Student: What surface does this minibinder cover on its target, a bacterial dipeptidyl-peptidase SH3 domain-containing protein?

The target sequence is: MNATTPSDNSNLGPFALSGPVPKPDPRKVPLRGDIAHIALAGRYFVPHYVVPMPLMVCDMGANMRAEATDESEIVYDLFPGQRFDVLDSNASWAWGCLGPDGPVGYVKTSELLDPFA

The starting binder is: GEKEVKLSSEKLEKLKSIQKKNGSISSEQRKTDDGLSIKYTKKVNGKIITQTFTIEKDNPYAGRNPPLPGSKPDNPREIIWKLVFQ

A model of the two together, with the target as the first chain:
Amino acid sequence: MNATTPSDNSNLGPFALSGPVPKPDPRKVPLRGDIAHIALAGRYFVPHYVVPMPLMVCDMGANMRAEATDESEIVYDLFPGQRFDVLDSNASWAWGCLGPDGPVGYVKTSELLDPFA
Amino acid sequence: GEKEVKLSSEKLEKLKSIQKKNGSISSEQRKTDDGLSIKYTKKVNGKIITQTFTIEKDNPYAGRNPPLPGSKPDNPREIIWKLVFQ
């Protein structure tokens, strides 16, 4: 049985070895060079796939930014109590998403709470 | 562009070593003036899968999110970019 679909939604051919290849949108695809959201396994190769940790946006709301800096563009406004799925974090910034199809971005760790703590 | 540019044998050996270190069972690569395309076969969650991706000469993070500030993860995409284009 051919595992590919019979529709125009073709399987992975060698098309990436010729011509321009569309780049994933980093705001829609939770993909980094070293890690990716677990739902991307089989679509993108990275050393590690991460099961997201759902955190909750604090009472003041939060800004999702394109980069982990205060100067970067705000790409999505998060409401108080909204879930943000964290894929990586440090003391200052969390990188994550609202789902495997985004939006994807960076939120200050101080704006996130563990709903089960 | 599509015009292929040959990698030196030294760079090709190092590239294959990086790919093997990162779990590649087999890989093919094609370098052009504008970038590097790689087709990997890799084992993920017990399944063998194949995927193709590109690394652009001008921006190794094109289509990917940058790492958090102050971190230096073992990022094979950046390592390969430095090897091939630096």

Tutor: Mostly loops, with a few strands alongside. The binder's strands lie over target loop residues including Leu17 and Gly42 to Phe45, while a long binder loop runs past the target's Leu31 and Arg32 to reach Trp95 and Tyr106. All structures and outcomes here are computed predictions about the interface, not measurements. Each round edits the best design so far, called the template.

Student: True or false: Gln19→Leu, in the binder's first helix, would boost affinity.

Tutor: True, predicted affinity goes up. Gln19 has no consistent contact with the target, whereas leucine rests against the target's Phe45. The binder's Phe53 and Pro76 also meet that ring, while its Gln51 leaves it and its Glu56 sits less snugly against target Lys23. A nonpolar side chain probably helps enclose the aromatic ring. Leu19 joins the template.

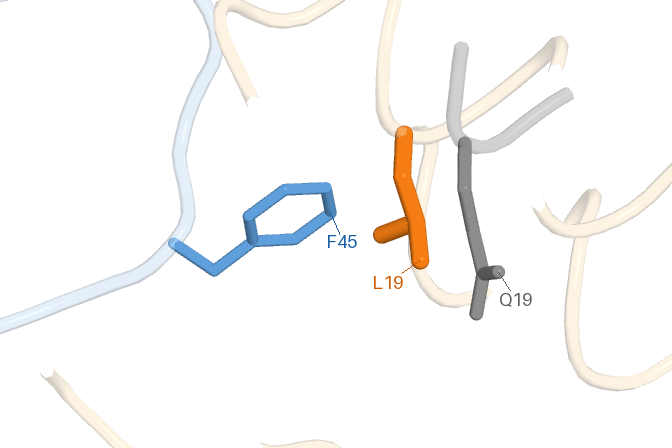
Gln19→Leu beside target Phe45, with the old side chain in gray, the new one in orange and target residues in blue. These views use one predicted model apiece and draw its polar contacts as dashes; some don't hold up in repeat predictions, and the text doesn't count them.

Student: Is Asn65→Tyr, in the binder's long loop, likely to strengthen binding?

Tutor: No, it is predicted to weaken it greatly. Asn65 hydrogen-bonds to the backbone of the target's Pro26 and Leu31, and also to Arg27 and Trp95, while nestling against Pro26 and Trp95. With tyrosine, the binder cannot be placed reliably. Presumably a bulky ring cannot reproduce the small amide's bonds.

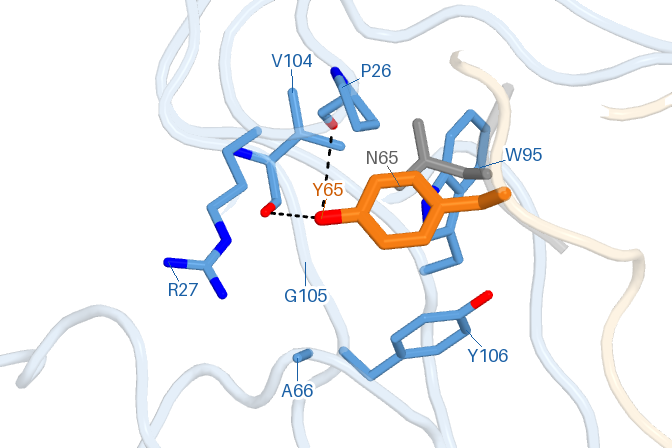
Asn65→Tyr among target residues including Pro26, Arg27, Trp95 and Tyr106.

Student: Is binding worse or better with Arg64→Tyr, next door in the loop?

Tutor: Better, by the prediction. Arginine lies against the target's Leu31 and Arg32. Tyrosine keeps both and adds Pro24, and the binder's Gln51 settles against target Arg43. The ring may suit the nonpolar proline and leucine, and removing a positive charge beside Arg32 may also help. Tyr64 is carried forward.

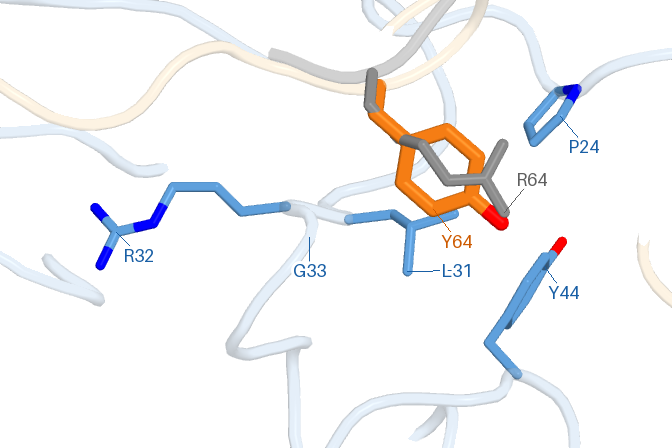
Arg64→Tyr with target Pro24, Leu31, Arg32, Gly33 and Tyr44.

Student: How does the Asn65→His variant stack up against the template?

Tutor: Far behind it in predicted binding. Asparagine's hydrogen bonds around the target's Pro26, Leu31 and Trp95 give way to a complex too uncertain to interpret. Histidine can donate and accept hydrogen bonds too, so polarity alone seems insufficient, and the amide's size and geometry probably matter.

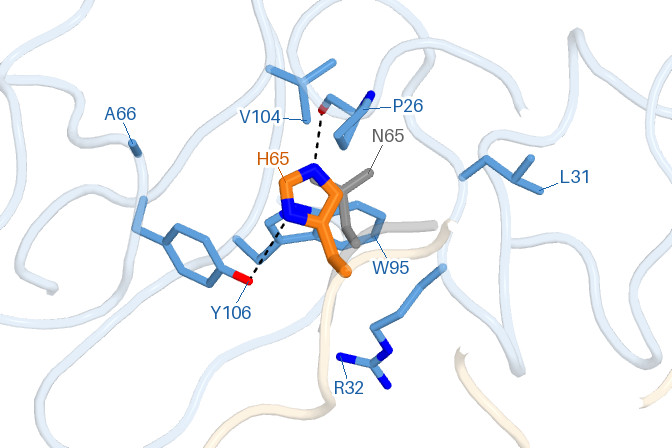
Asn65→His with target residues including Pro26, Leu31 and Trp95.

Student: True or false: Pro73→Tyr, further along the binder's loop, would raise affinity.

Tutor: False; computed affinity drops sharply. Pro73 sits against the target's Asp34, and the tyrosine variant has no dependable bound arrangement. Proline restricts the backbone, so losing it may unsettle the loop, though the added bulk could contribute.

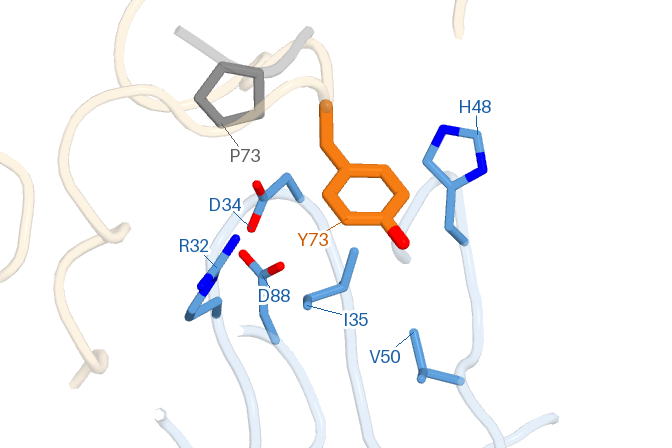
Pro73→Tyr near target residues including Arg32, Asp34 and His48.

Student: Is Asn65→Phe likely to tighten the binder's hold?

Tutor: No, the modelled binding is much weaker. Again there is no trustworthy placement on the target. Phenylalanine's side chain cannot make asparagine's hydrogen bonds to the target backbone. Since tyrosine and histidine fare similarly, the shared problem is plausibly a ring where a compact amide fits.

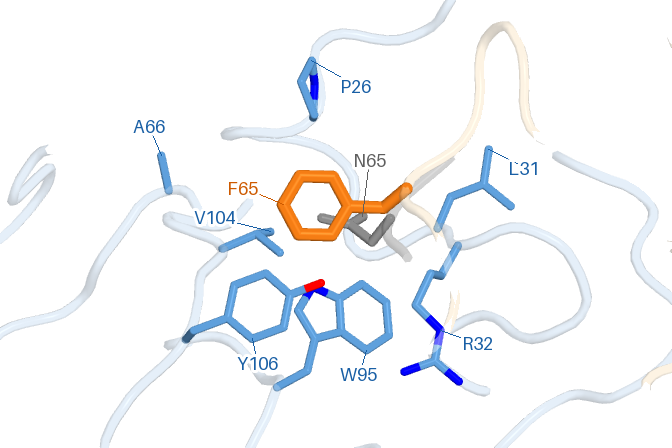
Asn65→Phe amid target residues including Pro26, Leu31, Trp95 and Val104.

Student: Does binding get worse or better with Asp74→Ala, in the same loop?

Tutor: Much worse, as predicted. Asp74 only grazes the target's Asp34 and Pro47, yet with alanine no convincing complex emerges. Those faint contacts don't explain the result. Aspartate might help shape the binder's own loop, but that is conjecture.

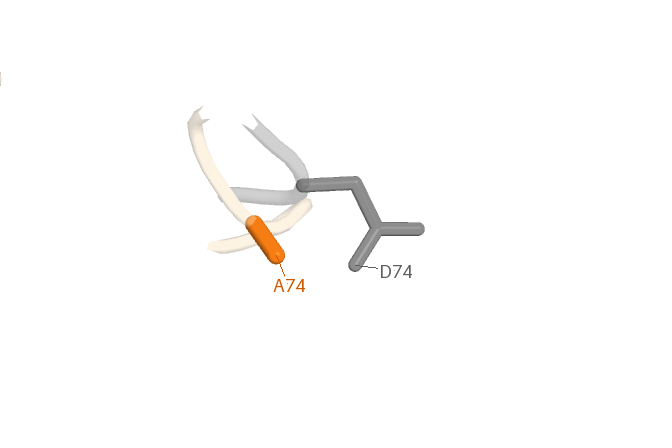
Asp74→Ala, with no target residue near enough to be drawn.

Student: Where does the binder's loop edit Pro69→Ala stand against the template?

Tutor: Far behind it in expected binding. Pro69 leans on the target's Ala68, and its backbone hydrogen-bonds to target Asn90. The alanine variant's position on the target is unresolved. Alanine could in principle make the same backbone bond, which suggests that proline's ring, through rigidity or fit, is what matters.

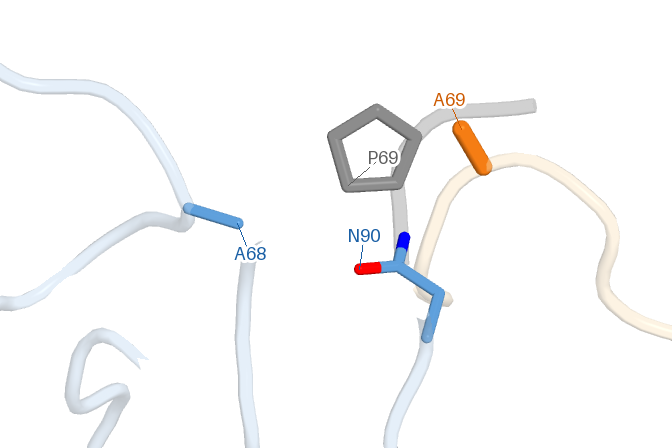
Pro69→Ala next to target Ala68 and Asn90.

Student: True or false: Pro76→Ala, in the binder's second helix, would improve affinity.

Tutor: False; predicted affinity goes down. Proline fits against the target's Phe45 and Pro47, whereas alanine merely brushes Pro47. The binder's Ile80 also loses Phe45, although its Tyr64 picks up target Gly33. The smaller side chain probably leaves this nonpolar patch less well covered.

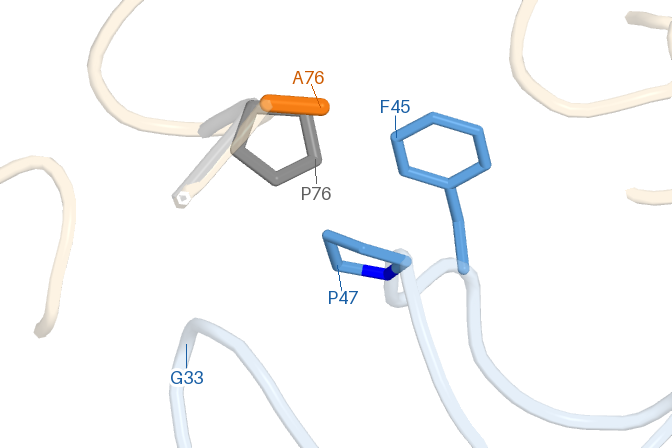
Pro76→Ala with target Gly33, Phe45 and Pro47.

Student: Is Ser24→Val, in the loop after the binder's first helix, likely to strengthen binding?

Tutor: Yes, and the predicted gain is large. Serine makes no lasting target contact, but valine reaches Phe45, and the binder's Val44 gains target Ala41. Some contacts go: binder Tyr64 with Pro24, binder Ile80 with Phe45, and Asn65's hydrogen bond to target Trp95. Replacing a hydroxyl with branched hydrocarbon beside Phe45 apparently outweighs them. Val24 enters the template alongside Leu19 and Tyr64.

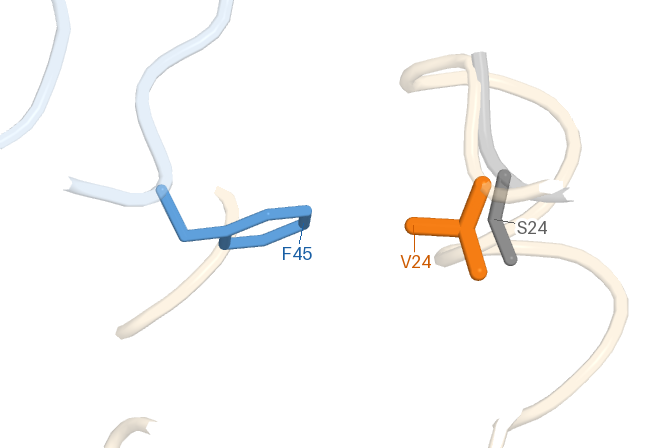
Ser24→Val beside target Phe45.

Student: Is binding worse or better with Pro76→Leu in the binder?

Tutor: Far worse in the prediction. Leucine touches the target's Phe45 and Pro47, just as proline does. The binder's Tyr64 gains target Pro24 and Gly33, its Asn65 bonds to the backbone of target Val29, and its Gln51 loses target Arg43. These shifts don't readily explain the drop. With alanine also unfavorable, proline's particular shape seems to count for more than nonpolar contact alone.

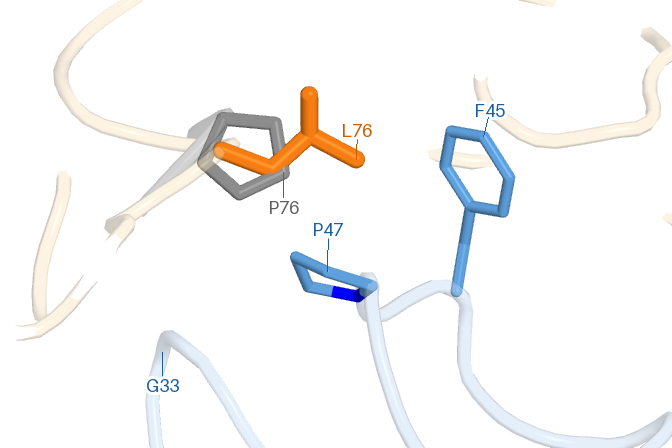
Pro76→Leu with target Gly33, Phe45 and Pro47.

Student: How does Gln51→Asp, on the binder's third strand, compare with the template?

Tutor: It falls far behind in computed binding. Glutamine hydrogen-bonds to the backbone of the target's Gly42 and lies along Arg43. Aspartate stays against Arg43 but loses the hydrogen bond, and no salt bridge appears. It is shorter and lacks glutamine's hydrogen-bond donor, which probably costs more than a nearby positive charge repays.

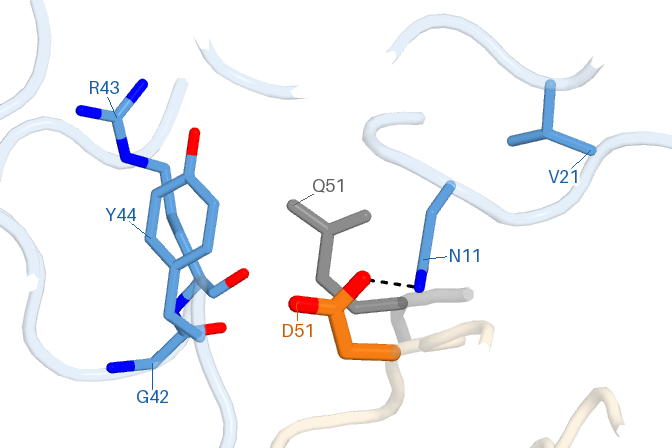
Gln51→Asp near target residues including Gly42, Arg43 and Tyr44.

Student: True or false: Ala62→Glu, in the binder's long loop, would boost affinity.

Tutor: False; predicted affinity stays about level. Alanine skims the target's Lys23, while glutamate makes fuller contact without forming a salt bridge. The binder's Thr32 also meets target Leu17. Perhaps the cost of drawing charged groups away from water offsets the added contact. The template keeps Ala62.

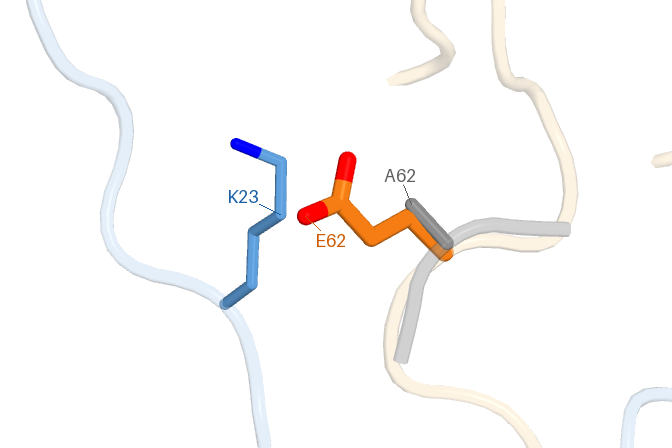
Ala62→Glu beside target Lys23.

Student: Is Gly63→Trp, at the neighboring loop position, likely to strengthen binding?

Tutor: No, it is expected to weaken it severely. Glycine lightly touches the target's Pro24, Pro26 and Leu31, and tryptophan retains only a glancing contact with Leu31. The binder shifts: its Lys42 bonds to the backbone of target Val46 and Pro47, and its Val44 trades target Gly42 for Tyr49. The loop may need glycine's small size or backbone freedom to seat itself.

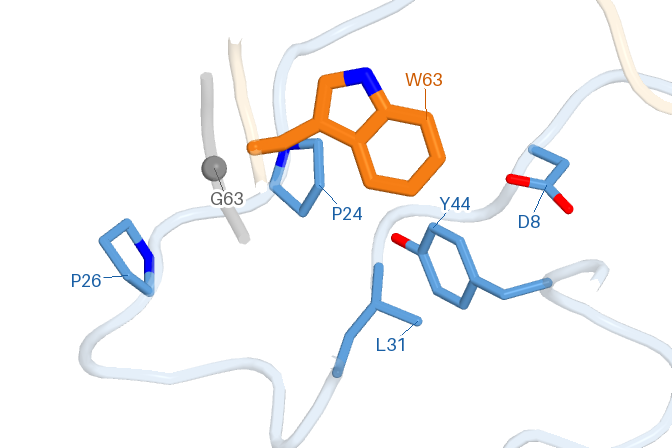
Gly63→Trp with target residues including Pro24, Pro26 and Leu31.

Student: Is binding worse or better with the binder's Pro73→His?

Tutor: Much worse, as modelled. Histidine keeps proline's contact with the target's Asp34. The binder's Ile49 loses target Gly42, but its Tyr64 gains Gly33, and its Asn65 and Pro69 hydrogen-bond to target Trp95 and Asn90, respectively. The contacts don't account for the loss; a less constrained loop might.

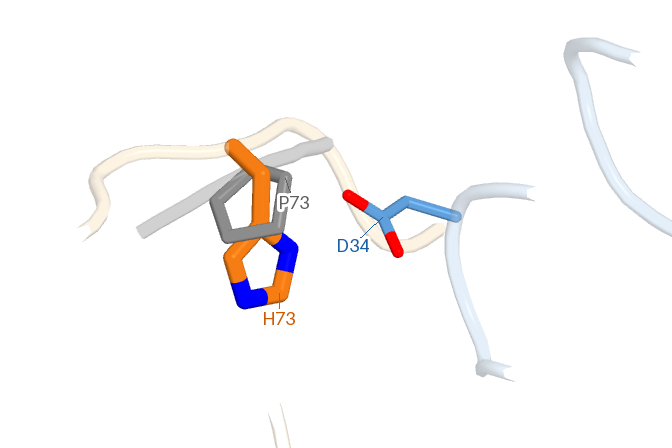
Pro73→His next to target Asp34.

Student: How does the Pro73→Val variant measure up to the template?

Tutor: Far behind it in predicted binding. Valine also rests on the target's Asp34. The binder's Thr32 gains target Leu17, while its Val44 and Gln51 lose target Gly42 and Arg43. Valine is close to proline in size, so the loss of backbone constraint fits all the replacements here better than bulk does.

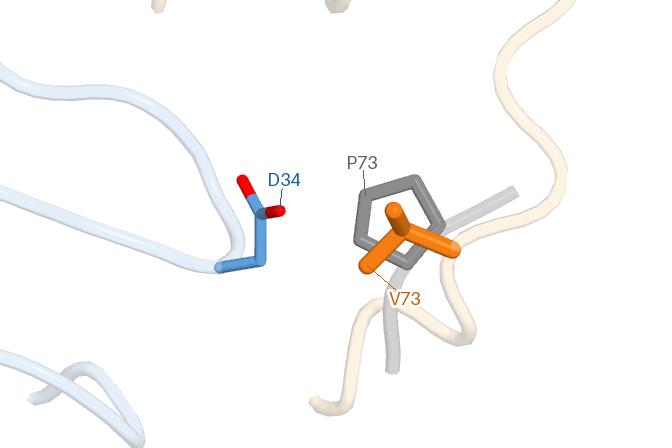
Pro73→Val next to target Asp34.

Student: Which design comes out best overall?

Tutor: The one carrying Gln19→Leu/Ser24→Val/Arg64→Tyr. It is predicted to bind far better than the start, and its interface is modelled with confidence.

Its sequence is: GEKEVKLSSEKLEKLKSILKKNGVISSEQRKTDDGLSIKYTKKVNGKIITQTFTIEKDNPYAGYNPPLPGSKPDNPREIIWKLVFQ

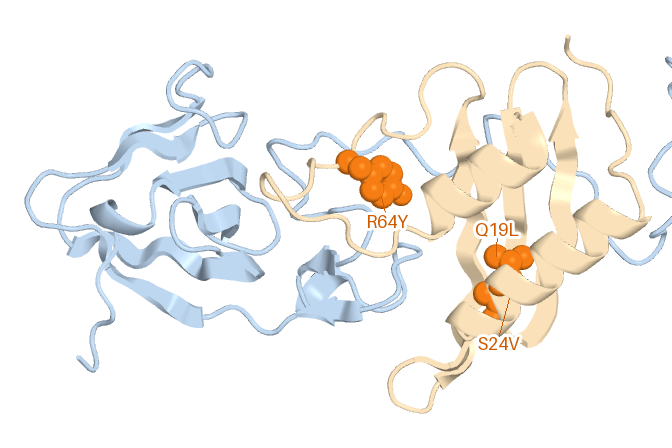
The whole final complex, with the target in pale blue, the binder in pale orange and the side chains of Gln19→Leu/Ser24→Val/Arg64→Tyr as orange spheres.

Student: So what does this target want from a binder?

Tutor: The predictions favor a nonpolar enclosure for the target's Phe45, with binder Leu19 and Val24 joining Tyr40, Phe53 and Pro76 around the ring. They prefer tyrosine to arginine at binder position 64, against the target's Leu31 and Arg32. Where the target offers its backbone, they favor amides that can hydrogen-bond to it: Asn65 for target Pro26 and Leu31, and Gln51 for target Gly42. The binder's Pro66 and Leu68 cover the strand surface around target Tyr106, though no edit tests them.

They also favor keeping the residues that appear to shape the binder's long loop and the helix after it: Gly63, Pro69, Pro73, Asp74 and Pro76. That means avoiding rings at position 65, tryptophan at 63, aspartate at 51 and replacements for those prolines, even ones that preserve the contact. An extra negative charge at position 62, beside target Lys23, brings no predicted benefit.